# Swapping side chains on a nanobody against a Knr4/Smi1-like protein

Our target is a Knr4/Smi1-like domain-containing protein, or possibly one domain of it: MELTNDLYQLLKETNGIEGEYGDFIWSASKIKTENMNMRNIADFKDLYMPFDCLLFFADGGDGDLFGYSILNGIVQRDDIYVWNHENDSRTWVAPSLEIFMEWWKSGKITI

Our starting binder is this nanobody: EVQLVESGGGLVQAGGSLRLSCVASGIGASLDFMAWYRQPPGNERDWVATIVRRGTSYADSVKGRFTVSRDNAKNTLYLQMNSLEPEDTATYYCWDYSRRIWGQGTLVTVSS

Backbone model:
């Protein structure tokens, strides 16, 4: 599973970023383990649609997760989506990692 | 800070019933994305049941015998355990998926 260049560069510099409610941007190792868990977790099988379409990398602090879309097994776009745990929606939130981080910090992203 | 405290564990004979409670406290506590896990002595922690806004799900080993529920007014998650068997002996934990926190656990011992 390959990371975007922007995310890769961020993780080289800081390997994750803490938020108000714990880890915000996950470390490279956490990204790997959390995505494996979400794809294989029996807990959610009858409750949510499969997560194969997303590569999660950040936690909203309320159970919602942020990720890149996956098409044909790879991330092909810089757009960032949020998975809503209450209703299982997969909704666009930002056009790139840089803008995502700016909008999250300023409170422009509502979830 | 959200905290989870389980209670209701104890010693019970096989075939018996027990209801566990998990009280959530603290600012922002919510019961809409929760699970029960259990850890048998000397073994790994196993998934038991999940309750989310959309519904509930159960491990095959407890389906039909255990029921998860919640009372939002009391900020309490419940696990009703019926037809208990010795293999159900374990420390039971509640888990908050949103905040990624565990409770401290409550021990259930089922004797034959």
């Amino acid at each position: 599973m390959e990371l975007t260049n922007d995310l890769y560069q961020l993780l080289k510099e800081t390997n994750g970023i803490e938020g108000e409610y714990g880890d915000f941007i996950w470390s490279a190792s956490k990204i790997k383990t959390e995505n494996m868990n979400m794809r294989n977790i029996a807990d959610f099988k009858d409750l949510y649609m499969p997560f194969d379409c997303l590569l999660f990398f950040a936690d909203g602090g309320d159970g919602d997760l942020f990720g890149y879309s996956i098409l044909n097994g790879i991330v092909q776009r810089d757009d960032i989506y949020v998975w809503n745990h209450e209703n299982d929606s997969r909704t666009w939130v930002a056009p790139s990692l840089e803008i995502f981080m700016e909008w999250w910090k300023s409170g422009k992203i509502t979830i | 800070e959200v905290q989870l405290v389980e209670s209701g564990g104890g010693l019970v004979q096989a075939g018996g019933s027990l209801r566990l409670s998990c009280v959530a406290s603290g600012i922002g506590a919510s019961l809409d994305f929760m699970a029960w896990y259990r850890q048998p002595p000397g073994n790994e922690r196993d998934w038991v049941a999940t309750i989310v806004r959309r519904g509930t799900s159960y491990a095959d080993s407890v389906k039909g015998r255990f029921t998860v529920s919640r009372d939002n007014a009391k900020n309490t998650l419940y696990l009703q355990m019926n037809s208990l068997e010795p293999e159900d002996t374990a420390t039971y934990y509640c888990w908050d998926y949103s905040r990624r926190i565990w409770g401290q656990g409550t021990l259930v011992t089922v004797s034959s």

The site combines a helical patch on the target, including Asp43, Phe44 and Leu47, with nearby strands and loops carrying Asp59, Asp62, Trp83, His85 and Glu86. So we have exposed hydrophobic groups among many acidic ones. The nanobody meets them with its framework and its three binding loops, CDR1 to CDR3. I number residues sequentially along each chain, without an antibody numbering scheme.

Nobody has measured binding here; every structure and outcome I describe is a computed prediction. Each candidate makes one swap in the running best and is compared with it.

## Leucine in place of Gly55

Adding leucine in place of the binder's Gly55 should make binding much weaker. This CDR2 glycine only grazes the target's Leu47, and with leucine there is no reliable model of the complex. That light contact explains little. Perhaps the loop needs glycine's backbone freedom, or has no room for a side chain.

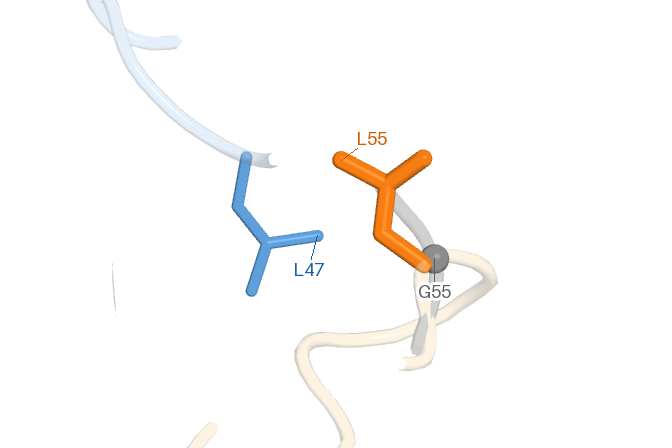
Leucine in place of Gly55, overlaid on the earlier design's pose near Leu47, with the old side chain gray, the new one orange and target residues blue. Here and below, any dashes link polar atoms that lie close in one sampled model; a bond that most other predictions lack is treated as absent in the text.

## Leucine in place of Ser98

If leucine is introduced in place of Ser98, in CDR3, the predicted verdict for binding is impairment. The serine rests against the target's Asp62 and hydrogen-bonds to its backbone. The leucine version cannot be placed with confidence, and I suspect it is too bulky for this close approach.

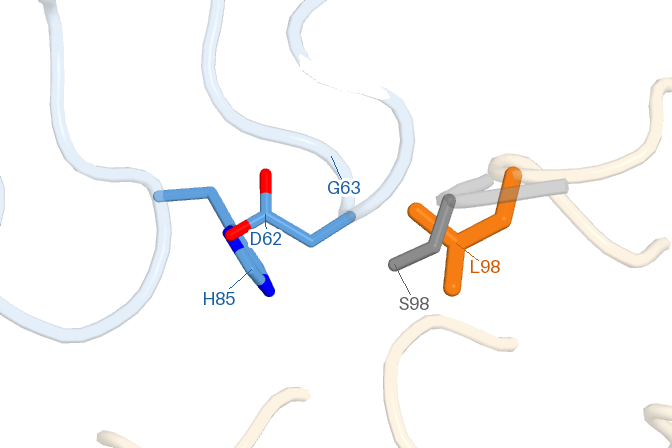
Leucine in place of Ser98, with the target's Asp62, Gly63 and His85.

## Isoleucine in place of Tyr97

I'd call isoleucine in place of Tyr97 a heavy loser for predicted binding. This CDR3 tyrosine lies against the target's Asp43 and Phe44 and hydrogen-bonds to Asp43. With isoleucine, the binding arrangement becomes uncertain. Hydrophobic character alone seems insufficient without the tyrosine's ring, reach and hydroxyl.

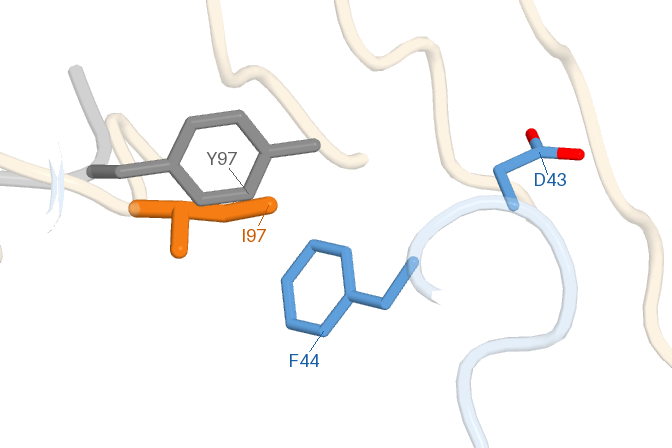
Isoleucine in place of Tyr97, with the target's Asp43 and Phe44.

## Threonine in place of Ser98

Putting threonine in place of Ser98 should make binding weaker. Threonine keeps a hydroxyl, so in principle it could preserve the serine's bond to the backbone of the target's Asp62. Yet no dependable pose emerges, which suggests that even one extra methyl group is hard to fit.

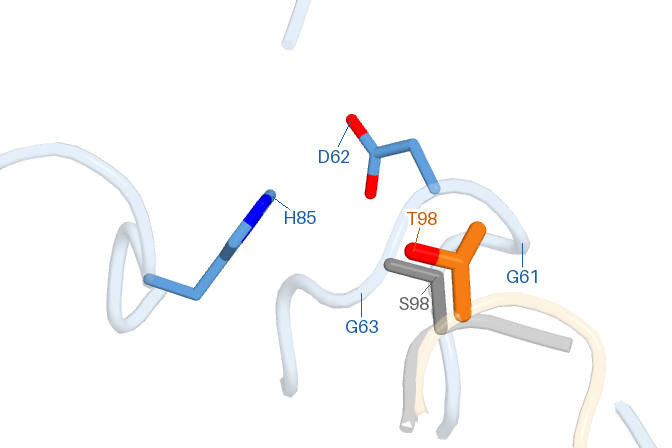
Threonine in place of Ser98, with the target's Gly61, Asp62, Gly63 and His85.

## Lysine in place of Ser57

With lysine in place of Ser57, the computed verdict is severe impairment. The small CDR2 serine sits against the target's Leu47, while the lysine version finds no convincing fit. A positive charge sounds attractive on an acidic target, but here it probably brings too much bulk beside a hydrophobic residue.

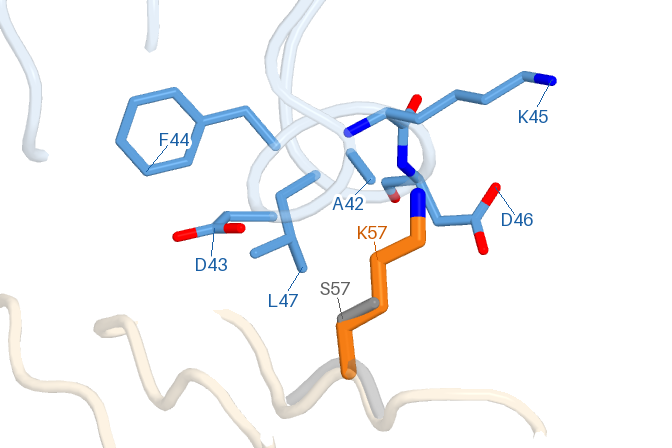
Lysine in place of Ser57, overlaid on the earlier design's pose beside target residues Ala42 through Leu47.

## Aspartate in place of Phe33

I'd call aspartate in place of Phe33 a major loser for modelled binding. This CDR1 ring nestles among the target's Phe44, Tyr48, Gly63, Trp83 and His85. After the swap, the complex is no longer confidently predicted. We have likely traded a well-fitted aromatic group for a charge that is costly to bury.

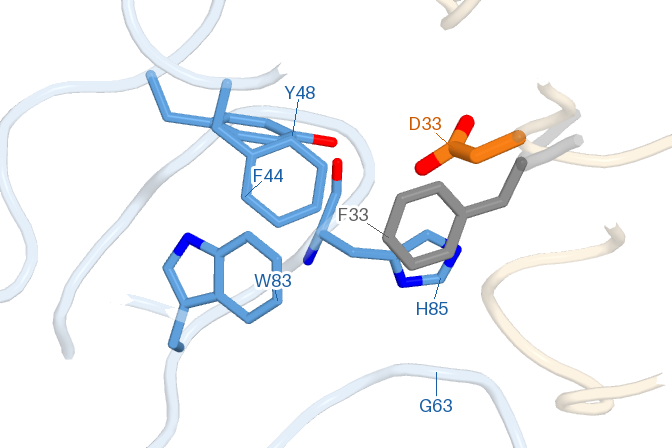
Aspartate in place of Phe33, with the target's Phe44, Tyr48, Gly63, Trp83 and His85.

## Leucine in place of Arg53

Adding leucine in place of Arg53 should make binding far weaker. The CDR2 arginine leans on the target's Glu86 and forms a salt bridge with it, a pairing of opposite charges. Leucine cannot form that pair, which plausibly explains why its pose is unresolved.

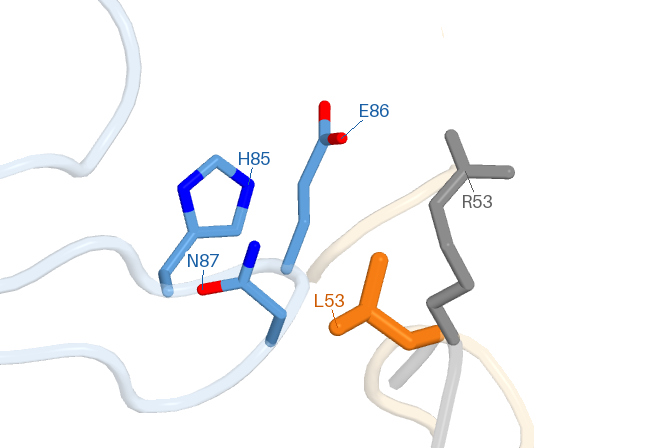
Leucine in place of Arg53, overlaid on the earlier design's pose near the target's His85, Glu86 and Asn87.

## Asparagine in place of Ser98

If asparagine goes in place of Ser98, the predicted verdict is severe impairment. Its amide can form hydrogen bonds, yet we get no trustworthy arrangement to replace the serine's contact with the target's Asp62. Leucine, threonine and asparagine differ chemically, but all are larger than serine, so crowding is my best guess.

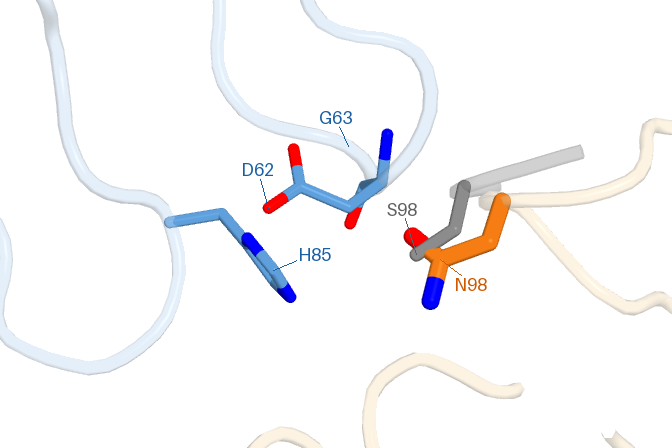
Asparagine in place of Ser98, with the target's Asp62, Gly63 and His85.

## Tyrosine in place of Thr50

I'd call tyrosine in place of Thr50 a big loser for predicted binding. The CDR2 threonine touches the target's Leu47, as do the binder's Val52 and Ser57. The tyrosine version has no settled position on the target, perhaps because its ring overfills the space these smaller residues leave for the leucine.

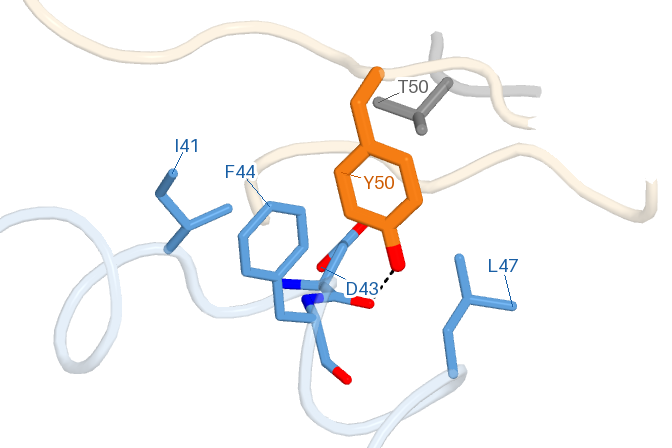
Tyrosine in place of Thr50, with the target's Ile41, Asp43, Phe44 and Leu47.

## Arginine in place of Tyr97

Putting arginine in place of Tyr97 should make binding much weaker. You might expect it to pair with the target's Asp43, but no credible complex appears. Taken with isoleucine, this suggests the position needs tyrosine's combination of a ring against the target's Phe44 and a hydrogen bond to Asp43. We keep the starting design as the running best.

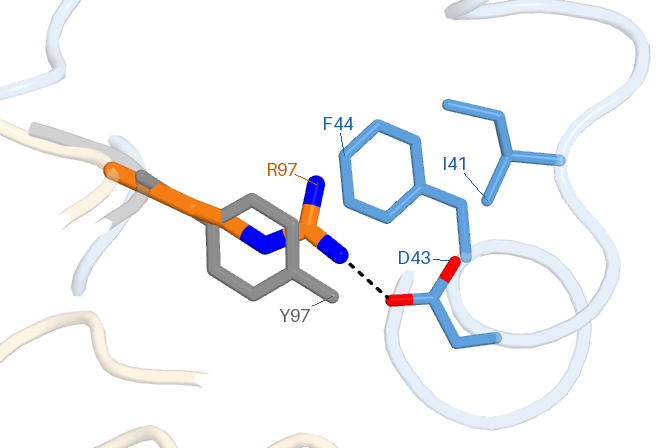
Arginine in place of Tyr97, with the target's Ile41, Asp43 and Phe44.

## Lysine in place of Arg53

If lysine is introduced in place of Arg53, the computed verdict is improvement. Like arginine, it lies along the target's Glu86 and forms the salt bridge. Alongside the leucine result, that points to positive charge mattering here, although the contacts don't tell us why lysine is preferred. We carry Lys53 into the running best.

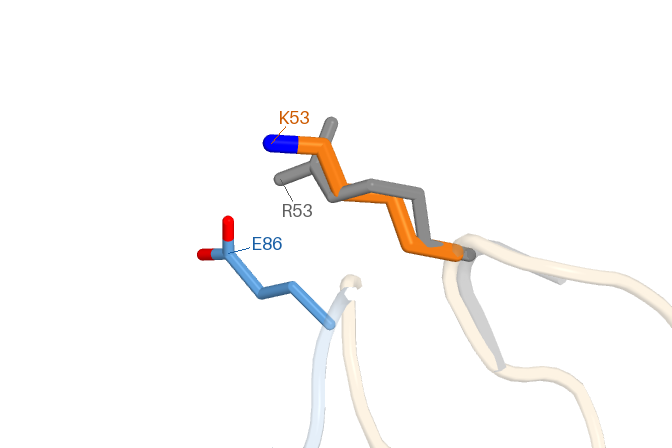
Lysine in place of Arg53, with the target's Glu86.

## Lysine in place of Arg100

I'd call lysine in place of Arg100 a winner for predicted binding. This CDR3 arginine forms salt bridges with the target's Glu34 and Asp59, but also sits near the target's positively charged Lys30. Lysine retains the Asp59 bridge and leaves the other contacts behind. Elsewhere, the binder's Phe33 loses touch with the target's Tyr48. Relief from repulsion may outweigh those losses. Lys100 joins Lys53 in the running best.

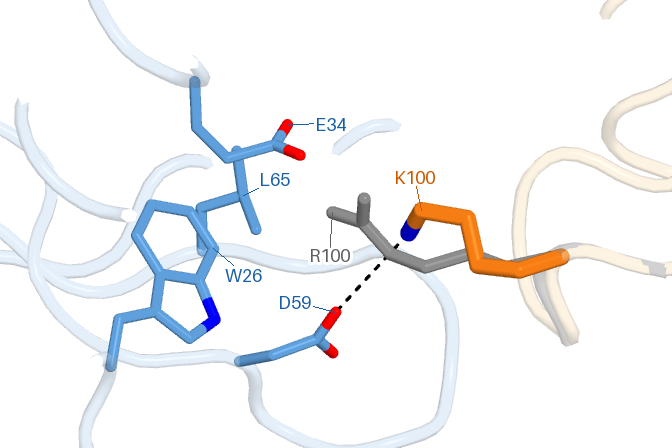
Lysine in place of Arg100, with the target's Trp26, Glu34, Asp59 and Leu65.

## Arginine in place of Ser57

Adding arginine in place of Ser57 should make binding far weaker. Where serine fits against the target's Leu47, arginine leaves the binder's placement in doubt. Lysine did the same, so this spot appears unsuited to long, positively charged side chains, though we cannot separate size from charge.

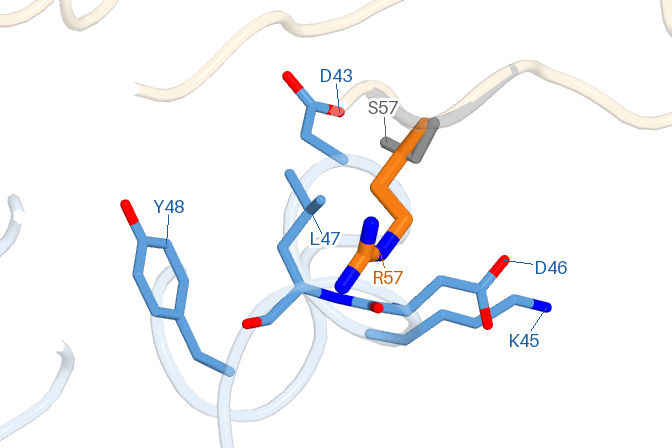
Arginine in place of Ser57, overlaid on the earlier design's pose near the target's Asp43, Lys45, Asp46, Leu47 and Tyr48.

## Alanine in place of Ser98

With alanine in place of Ser98, the predicted verdict is improvement. Alanine stays against the target's Asp62 but loses the hydrogen bond to its backbone, so that bond looks dispensable. Every larger replacement fared worse and this smaller one fares better, which I read as a shortage of room. Ala98 goes into the running best with both lysines.

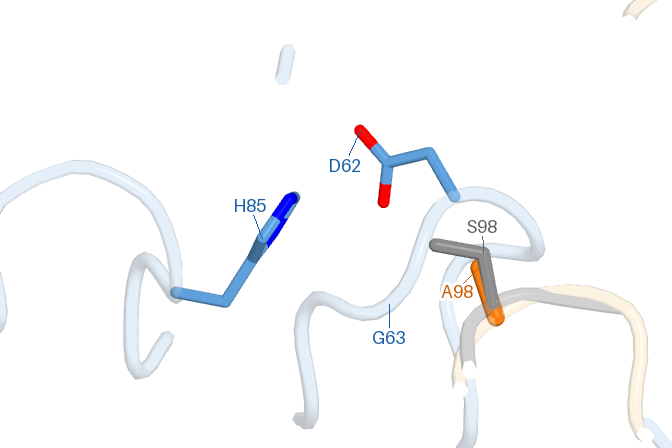
Alanine in place of Ser98, with the target's Asp62, Gly63 and His85.

## Lysine in place of Arg99

I'd call lysine in place of Arg99 neutral for modelled binding. The CDR3 arginine only brushes the target's Gly61 and Asp62, and lysine makes similarly faint contact with Tyr21 and Gly61. Neither seems to contribute much, and the running best keeps Arg99.

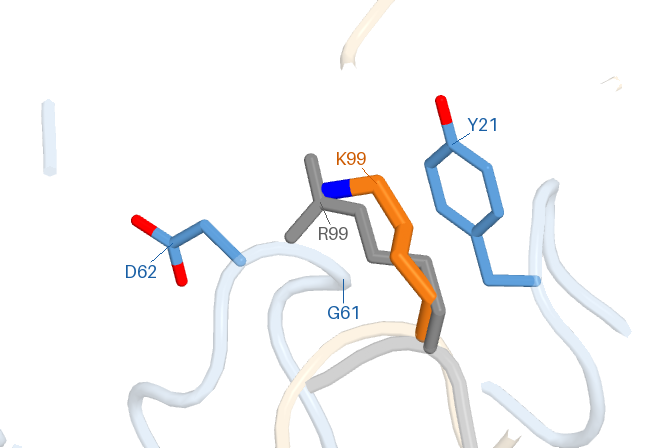
Lysine in place of Arg99, with the target's Tyr21, Gly61 and Asp62.

## Lysine in place of Arg54

Putting lysine in place of Arg54 should leave binding about the same. In the running best, this CDR2 arginine hydrogen-bonds to the target's backbone at Leu47 and Asn87 and rests against Tyr48 and Asp88. Lysine keeps only the Leu47 bond and the Tyr48 contact, so the others appear to add little. Arg54 stays.

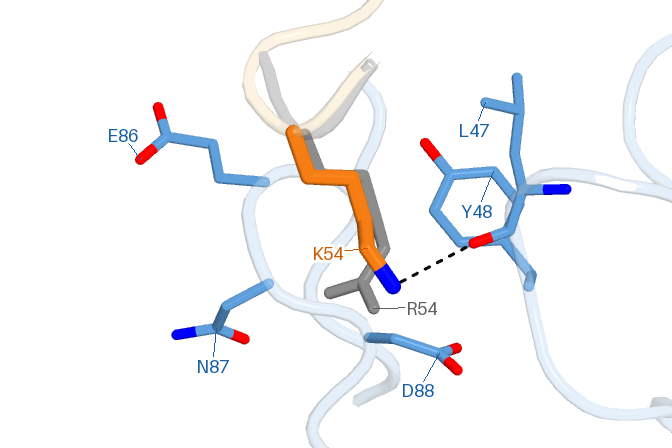
Lysine in place of Arg54, with the target's Leu47, Tyr48, Glu86, Asn87 and Asp88.

## Alanine in place of Ser57

If alanine is introduced in place of Ser57, the computed verdict is essentially no change. By now the serine also hydrogen-bonds to the backbone of the target's Asp43. Alanine gives up that bond but still touches Leu47. Given the lysine and arginine results, staying small and uncharged seems to matter more than the hydroxyl. We retain Ser57.

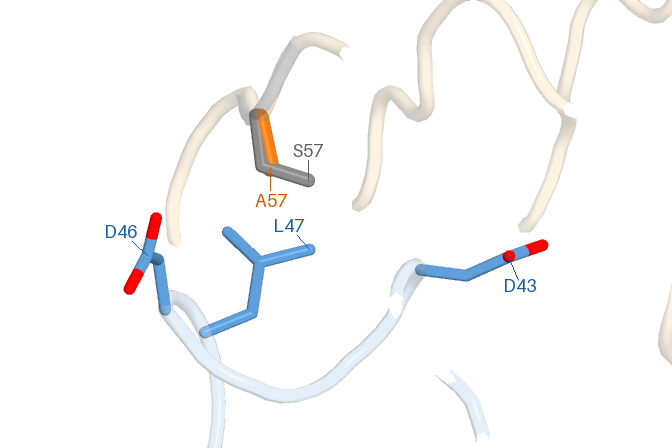
Alanine in place of Ser57, with the target's Asp43, Asp46 and Leu47.

## Glutamate in place of Asp32

I'd call glutamate in place of Asp32 neutral for predicted binding. Both put a negative charge in CDR1 near the target's negatively charged Glu86. Lengthening the side chain presumably leaves that repulsion in place, and Asp32 remains.

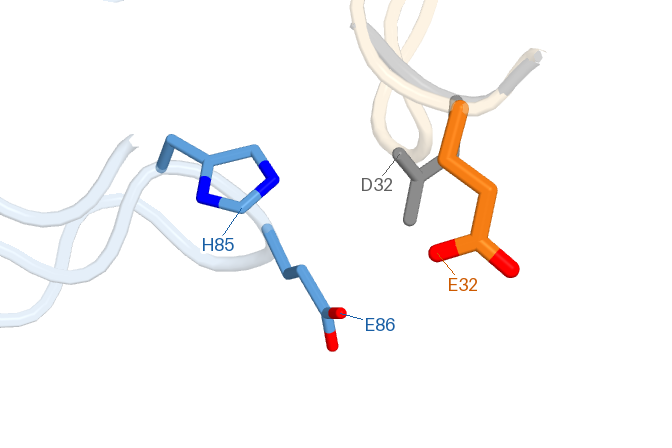
Glutamate in place of Asp32, with the target's His85 and Glu86.

## The resulting design

The best design overall has lysine in place of Arg53, alanine in place of Ser98 and lysine in place of Arg100. It is predicted to bind far better than the start, with a confidently modelled interface.

Here is its sequence: EVQLVESGGGLVQAGGSLRLSCVASGIGASLDFMAWYRQPPGNERDWVATIVKRGTSYADSVKGRFTVSRDNAKNTLYLQMNSLEPEDTATYYCWDYARKIWGQGTLVTVSS

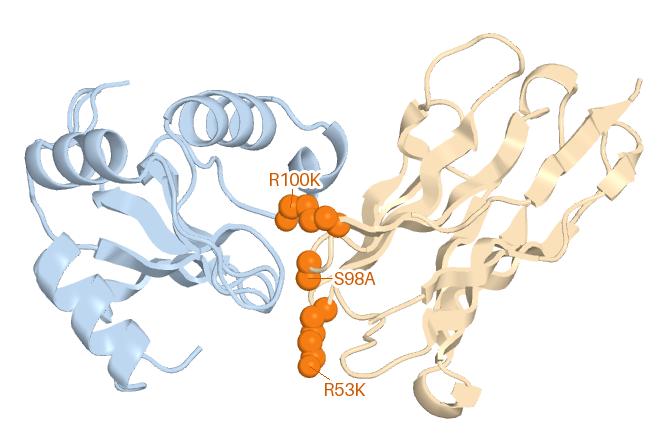
The whole final complex, with the target pale blue, the binder pale orange and the side chains that differ from the start as orange spheres.

## What this target wants from a binder

The predictions favor keeping the binder's aromatic core: Phe33 against the target's Phe44, Trp83 and His85, and Tyr97 against Asp43 and Phe44. The binder's framework residues Tyr37 and Trp47 also meet Asp43, although no candidate tests them.

They favor positive charge at particular spots, with the binder's Lys53 facing the target's Glu86 and its Lys100 facing Asp59. Arginine and lysine serve about equally at binder positions 54 and 99.

Where the surfaces come close, they favor small residues on the binder: alanine at 98 beside the target's Asp62, and threonine at 50, glycine at 55 and serine or alanine at 57 around the target's Leu47.

The predictions argue against enlarging those small residues, replacing the aromatic core or removing the charge at binder position 53. And although this site is acidic, they warn against adding positive charge indiscriminately: at binder positions 57 and 97, it comes with much weaker predicted binding.